User: The target is UPF0223 protein FD02_GL001013, from Lactobacillales.

Target sequence: MKPNYQYPLEPDWSTADMVAVTTFYSLVEDAYEKGVDRDNFLAAYRAFKQVVPDQMTEKRLGREFEQVSGYSLYHVVKAARAGAGQRIRLGGVRHD

Starting nanobody, numbered sequentially along its chain: QVQLVETGGGLVQPGGSLRLSCTASGFTYDYVQSHWVRQAPGKGLEWLSSIRKYGTRNSYADSVKGRFTISRDNAKNTLYLQMNSLQPDDTAVYFCARVEFSGGGGLTIYWGQGTQVTVSS

Backbone model:
Amino acid sequence: MKPNYQYPLEPDWSTADMVAVTTFYSLVEDAYEKGVDRDNFLAAYRAFKQVVPDQMTEKRLGREFEQVSGYSLYHVVKAARAGAGQRIRLGGVRHD
Amino acid sequence: QVQLVETGGGLVQPGGSLRLSCTASGFTYDYVQSHWVRQAPGKGLEWLSSIRKYGTRNSYADSVKGRFTISRDNAKNTLYLQMNSLQPDDTAVYFCARVEFSGGGGLTIYWGQGTQVTVSS
């Protein structure tokens, strides 16, 4: 288990934006730690994209999130879009 | 029939502490995350903190970081906000919010009715 860390958040976001973004981050964590429902993850990603439609900003937040968490937003999103199964579970094993 | 009930508000002197509770009922296993939010008199909503359903990965707004602590007791289905070093500008109605997924892949946010916190001499 990683210790607590702060999510990358923009101070200008509304309360609704904060909820959408932090919910999405928590599901990225679930994908690595406990598994996450694919449909729930994609719904959270759509809400996140309403807050962060710009691809450059999304990539920056993804790098910041990976720096504090070790988890890749990109890989979870890619797995969710490509997967045939109902659950997404990335390995928790650290290496390559 | 999802319900969130906040308790623990009240009047406190500057520098004091309060612990807010938010007890949830009627919820399902689709629970994801909880939040604390406040609304000061004449102002909009201000997001304060979030916590995952597992009680981990706490995040805070800069305005409360270091003074407020979010936690939960999964056995009691209760969310807490420990507030220390309270100042008059912390005076607000405090709301808890709970995020669940509804059928069909939608997000639903449930809100409590709020509890008043007043910090005054």

Advisor: All structures and binding effects here are computed predictions, untested by experiment.

User: In the binder's CDR3, V99 grazes target V19 and T23, while F101 rests against target L27 and N40. What would you expect V99H+F101N to do to binding strength?

Advisor: It is predicted to weaken it greatly, so the starting design remains the template, the best design so far. The variant has no reliable modelled placement on the target, so contacts cannot show which substitution is responsible.

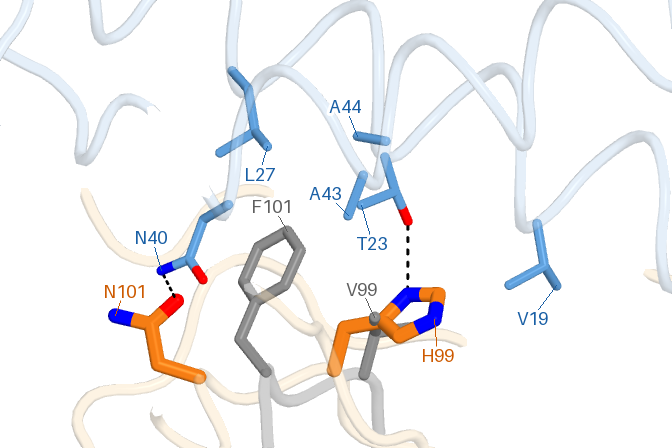
V99H+F101N near target V19, T23, L27 and N40, with old side chains gray, new ones orange and target residues blue. In every panel, a dashed line is a polar contact in that particular model; a bond that most other predictions lack is treated as absent in the text.

User: Does F101D alone, replacing that ring against target L27 and N40, make the binder stick better?

Advisor: No, predicted binding is worse. The aspartate and the binder's G106 backbone hydrogen-bond to target N40, but the L27 contact disappears. Polar bonds probably cannot make up for uncovering that leucine.

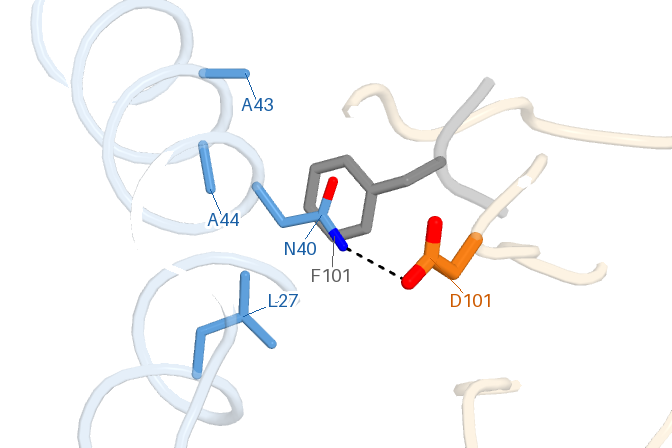
F101D with target L27 and N40.

User: Binder S59, in CDR2, touches target Y7 and hydrogen-bonds to its backbone. How does S59Q+F101Y, which also alters the ring at L27, affect the favourability of binding?

Advisor: It goes up in the prediction, and this variant becomes the template. Q59 bonds to the backbone of both target Y5 and Y7, while Y101 keeps the L27 and N40 contacts. Glutamine's longer reach may help, though this step does not separate the substitutions.

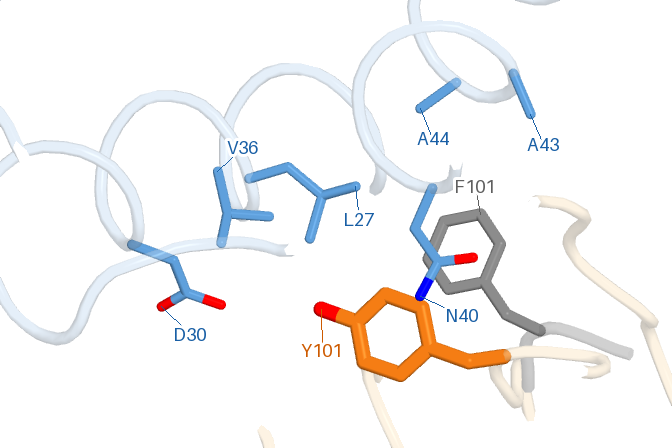
F101Y with target L27, D30 and N40.

User: Binder Y54, in CDR2, leans on target K34, and Q59 holds the target backbone. Would swapping the template for Y54E+Q59W be an improvement?

Advisor: No, a predicted setback. E54 forms a salt bridge with K34 but sits near the like charge of target D30. W59 contacts target Q6, Y7 and T22 without the backbone bonds. Either change could be costly.

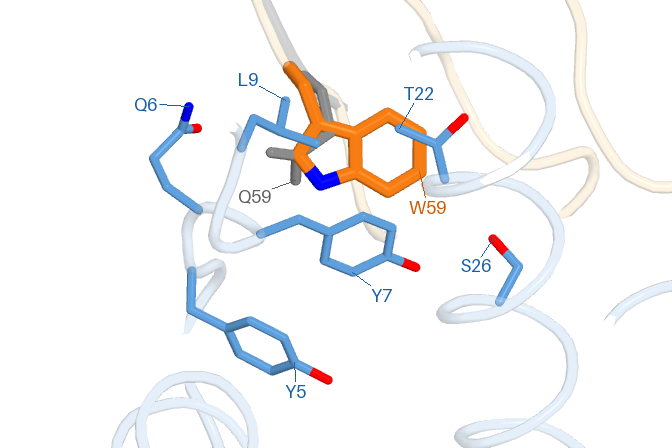
Q59W with target Q6, Y7 and T22.

User: Binder R52, in CDR2, forms salt bridges with target E29, D30 and E33. Which binds more strongly, R52Y or the template?

Advisor: Neither; they look equivalent in the models, so the template stays. Tyrosine lies against target S26, E29 and D30 and hydrogen-bonds to D30 and E33, which may compensate for the lost charge pairing.

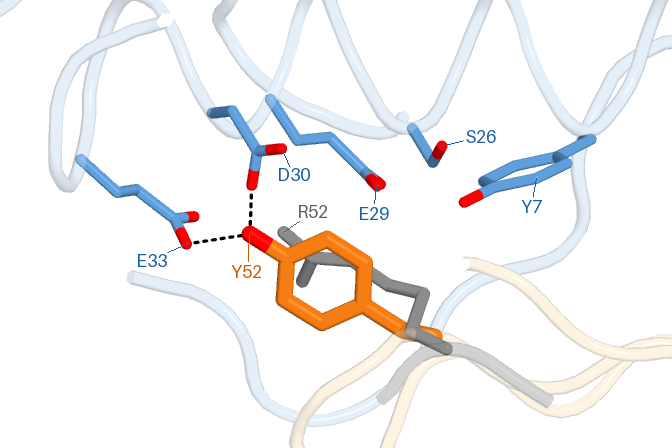
R52Y with target S26, E29, D30 and E33.

User: Binder S50, in CDR2, only brushes target T22, and Y101 covers target L27 and N40. Is S50R+Y101N a tighter or a looser binder?

Advisor: Much looser, by prediction. R50 reaches target Y7 and T22, hydrogen-bonding to Y7, while N101 bonds to N40 but leaves L27. That loss echoes F101D, although the bulky arginine may also contribute.

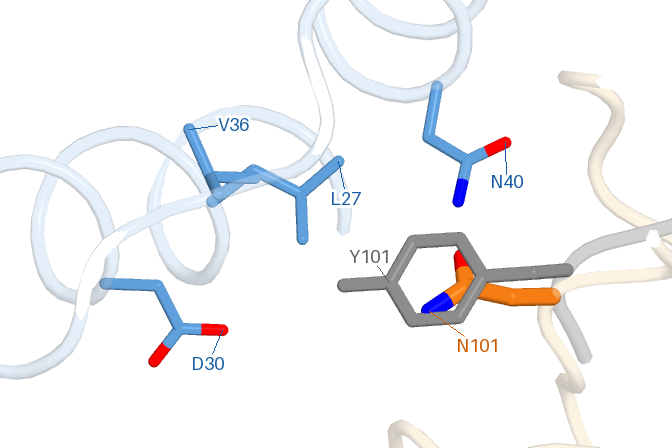
Y101N with target L27 and N40.

User: What would you expect from S50Y alone, enlarging that serine beside target T22?

Advisor: Probably no change in modelled binding. The ring settles against target Y7 and T22, but binder R57 and Q59 lose hydrogen bonds to target N4 and Y5, respectively. Gains and losses may cancel, and the template keeps serine.

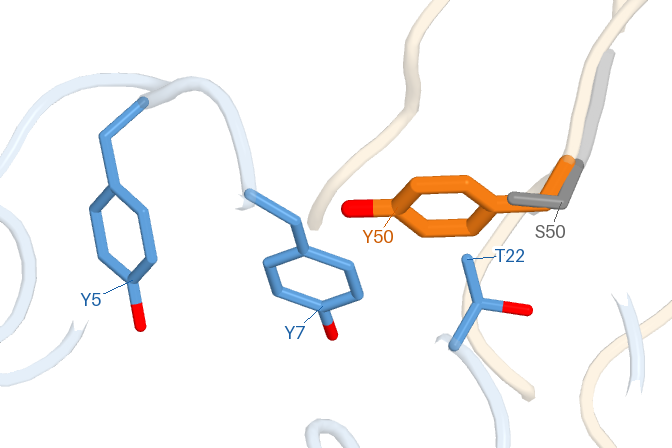
S50Y with target Y5, Y7 and T22.

User: Binder Q59 bonds to target Y5 and Y7, and G105 in CDR3 skims target D39, N40, A43 and R46. Does Q59F+G105S improve binding?

Advisor: No, it is predicted to make binding far worse. F59 still touches Y7, and S105 merely grazes R46. Phenylalanine's inability to bond to the target backbone is a plausible cause, though the pair leaves that open.

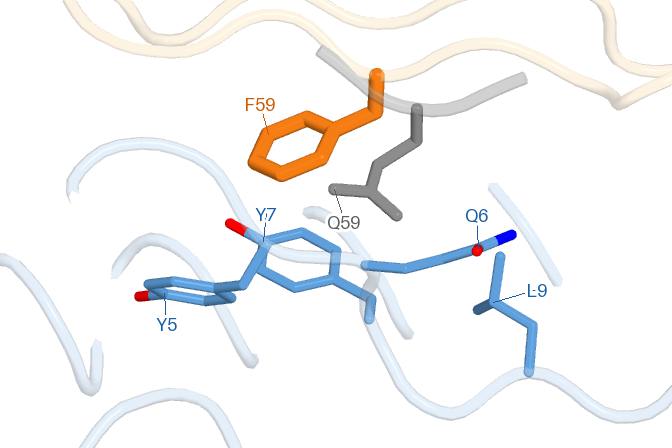
Q59F with target Y5, Q6, Y7 and L9.

User: Binder H35, in CDR1, touches target V19. R57, in CDR2, contacts target N4, Y5 and Y7 and pairs with E29 and E33. How does H35M+R57D affect the favourability of binding?

Advisor: It drops sharply in the prediction. M35 keeps the V19 contact and D57 hydrogen-bonds to Y5, but its negative charge now faces E29 and E33. Repulsion is a likely reason, with the methionine's share unknown.

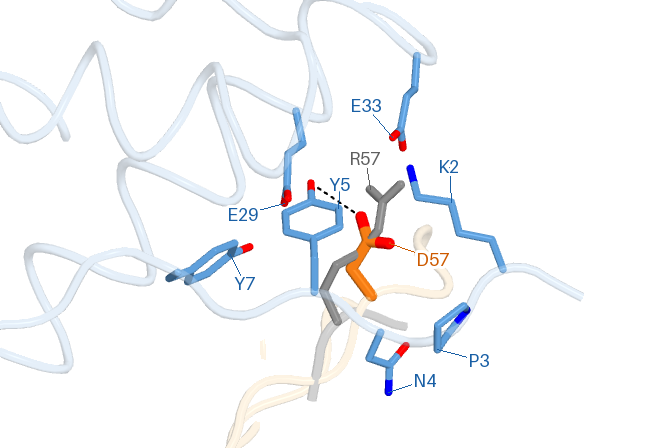
R57D with target Y5, E29 and E33.

User: Would Q59D, replacing the glutamine that bonds to target Y5 and Y7, improve on the template?

Advisor: No, it is a large predicted setback. Aspartate keeps the Y7 backbone bond and touches target L9, but loses the Y5 bond. It is shorter, charged and lacks glutamine's hydrogen-bond donor, which probably suits this stretch of backbone poorly.

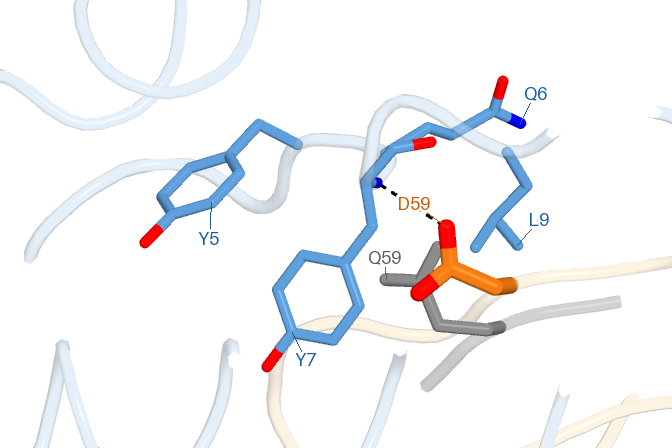
Q59D with target Y5, Y7 and L9.

User: Q59I+Y101H changes the binder's contacts with both the target's Y5 and Y7 backbone and its L27 and N40 patch. How does it rank against the template?

Advisor: The template is predicted to bind far more strongly. I59 touches target Q6, Y7 and T22 without hydrogen bonds, and H101 bonds to N40 but gives up L27. Both losses may matter.

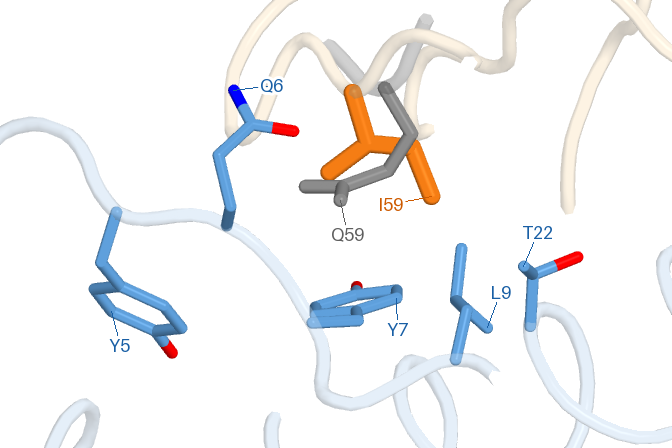
Q59I with target Q6, Y7 and T22.

User: Is Q59F by itself, at the glutamine bridging target Y5 and Y7, tighter or looser?

Advisor: Far looser in the models. The ring rests on Y7, both backbone bonds vanish, and binder Q33 loses its hydrogen bonds to target T22 and T23. Q59F therefore needs no help from G105S to do harm, probably because nonpolar contact cannot replace those bonds.

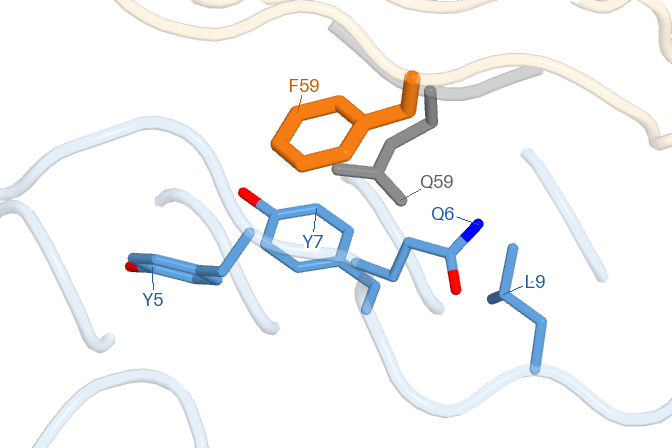
Q59F with target Y5, Y7 and L9.

User: What would you expect from Q59L+Y101S, again replacing the partners of target Y5 and Y7 and of target L27 and N40?

Advisor: Much weaker predicted binding. L59 lies against target Q6, Y7 and T22, and S101 only hydrogen-bonds to N40. The likely costs are again the backbone bonds and the cover over L27, in unknown proportions.

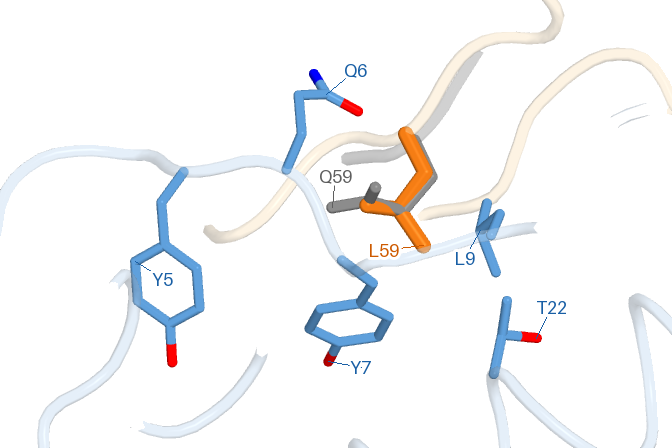
Q59L with target Q6, Y7 and T22.

User: Binder I109, in CDR3, sits against target V19. Does Q59L+I109W, changing it along with the backbone-binding glutamine, make the binder stick better?

Advisor: No, computed binding is far worse. W109 still contacts V19, while L59 again makes no backbone bonds. The other results at position 59 point toward leucine as the cause, but I109W is not tested alone.

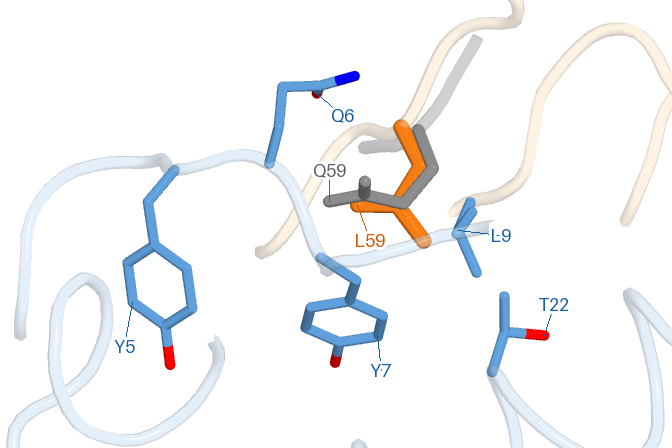
Q59L with target Y5, Y7 and T22.

User: Binder G105 lightly touches the target around D39 and N40, and the G106 backbone bonds to N40. How does G105S+G106T affect the favourability of binding?

Advisor: It is essentially unaffected in the prediction, so the glycines stay. S105 contacts D39 and bonds to N40, while T106 has no stable target contact. One bond to N40 seems to replace another.

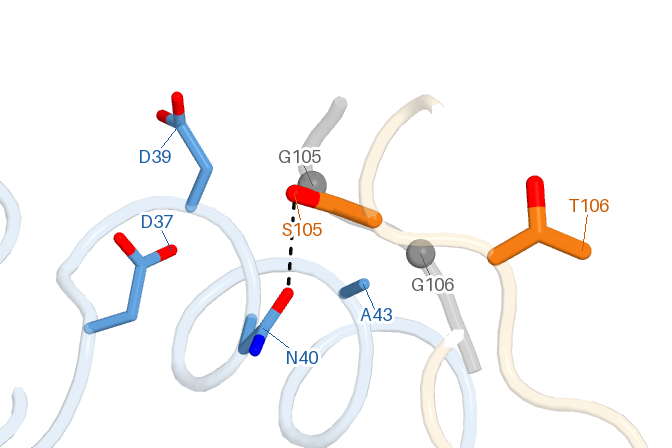
G105S+G106T with target D39, N40 and A43.

User: Binder Y101 lies on target L27 and N40. Would Y101F, restoring the original residue, improve on the template?

Advisor: Yes, a predicted improvement, and it becomes the template. F101 keeps both contacts, binder L107 shifts from target A44 to T23, and binder R57 regains a hydrogen bond to target Y5. The hydroxyl may be awkward to accommodate beside L27. This also points to S59Q as the source of the earlier gain.

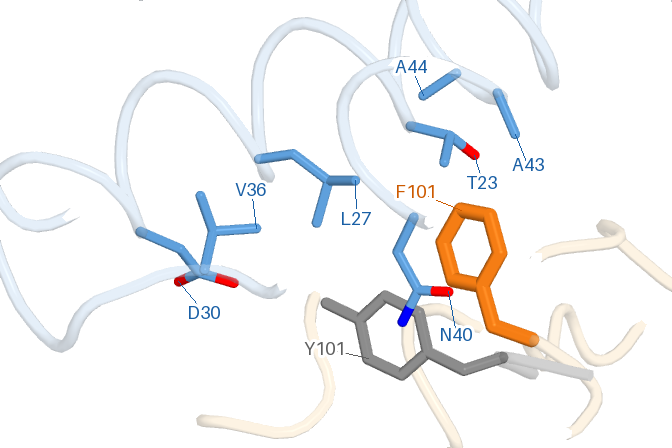
Y101F with target T23, L27, N40 and A44.

User: Binder V99 scarcely reaches target V19 and T23. Which binds more strongly, V99W or the new template?

Advisor: The template, by a wide predicted margin. Tryptophan contacts target V19, A20, T23 and A47, but binder Q33 loses its packing and side-chain hydrogen bond with target T22. The large ring probably crowds its neighbours out of position.

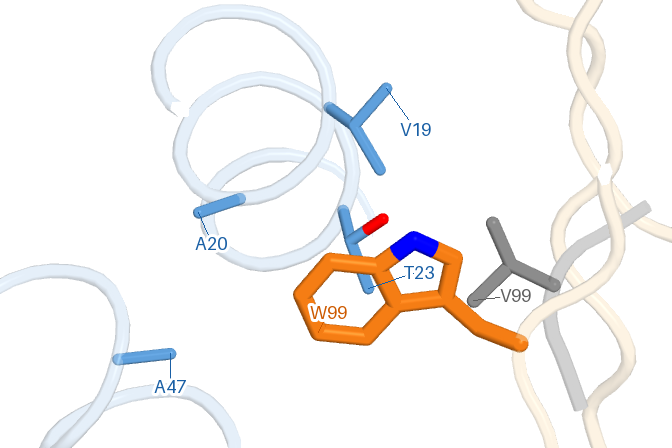
V99W with target V19, A20, T23 and A47.

User: Binder R57 now hydrogen-bonds to target K2, P3 and Y5, touches Y7, and forms salt bridges with E29 and E33. Is R57G tighter or looser?

Advisor: Neither; predicted affinity roughly matches the template, which stays. Glycine only grazes target N4 and Y7, and binder R52 gains a bond to target S26. The contacts do not explain why so little changes. The result suggests that H35M+R57D suffers from the added negative charge or the methionine, more than from losing arginine.

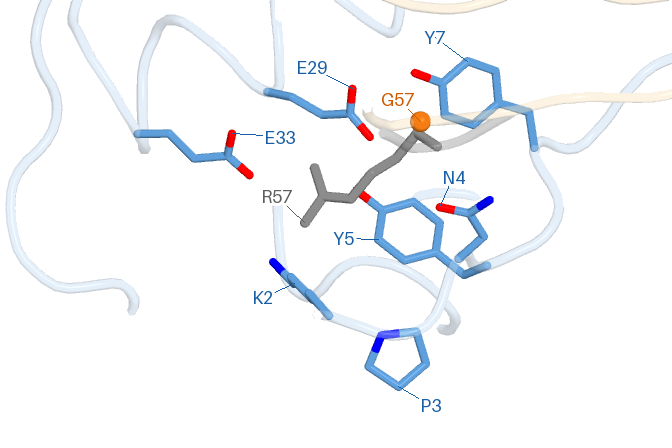
R57G with target Y5, Y7, E29 and E33.

User: Binder H35 rests on target V19. What would you expect H35Y to do to binding?

Advisor: Weaken it, according to the prediction. Tyrosine hydrogen-bonds to the V19 backbone and to target T22 and T23, but binder Q33 loses bonds to the T22 backbone and to T23. The two side chains may compete for the same threonines.

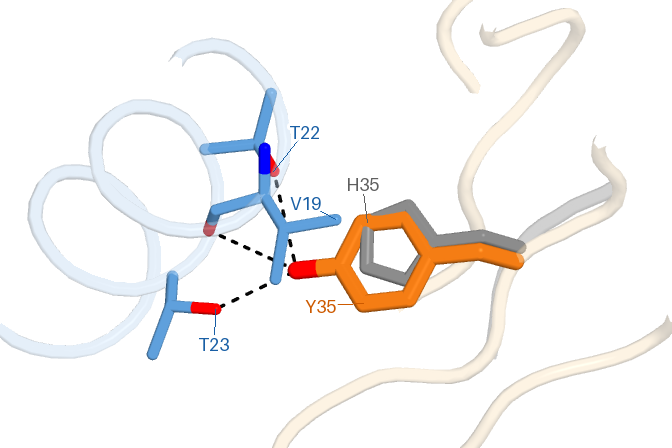
H35Y with target V19, T22 and T23.

User: Which design is best overall?

Advisor: It is the template left by Y101F, which differs from the start only by S59Q and is predicted to bind far better than the starting nanobody.

Final sequence: QVQLVETGGGLVQPGGSLRLSCTASGFTYDYVQSHWVRQAPGKGLEWLSSIRKYGTRNQYADSVKGRFTISRDNAKNTLYLQMNSLQPDDTAVYFCARVEFSGGGGLTIYWGQGTQVTVSS

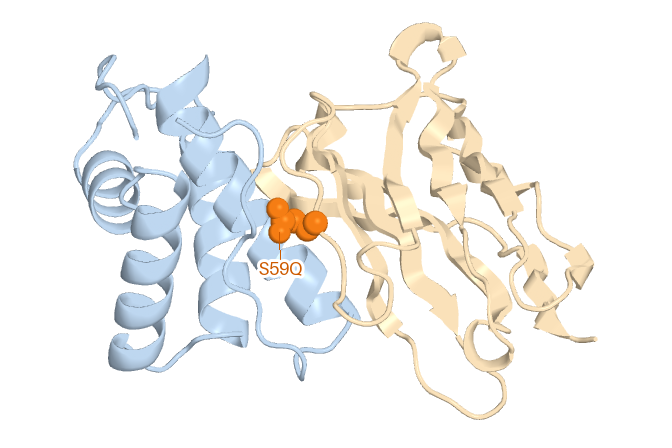
The whole final complex, with the target pale blue, the binder pale orange and the S59Q side chain as orange spheres.

User: What does this target want from a binder?

Advisor: The predictions favor glutamine at binder position 59, where a neutral amide reaches the backbone of target Y5 and Y7, and phenylalanine at 101, covering target L27 and N40. They also favor leaving room for binder Q33 to bond with target T22 and T23. Binder W47 lies on target L9, T15 and M18, and binder H35 and I109 on target V19, though Q33 and W47 are never substituted.

Binder R52 and R57 face the target's acidic E29, D30 and E33, yet tyrosine at 52 or glycine at 57 is tolerated, so a salt bridge in a model need not be essential. The predictions argue against hydrophobic or acidic residues at 59, small polar ones at 101, and larger rings at 35 and 99. Less certainly, since the evidence comes from paired substitutions, they disfavor negative charges at 54 and 57 beside the acidic patch.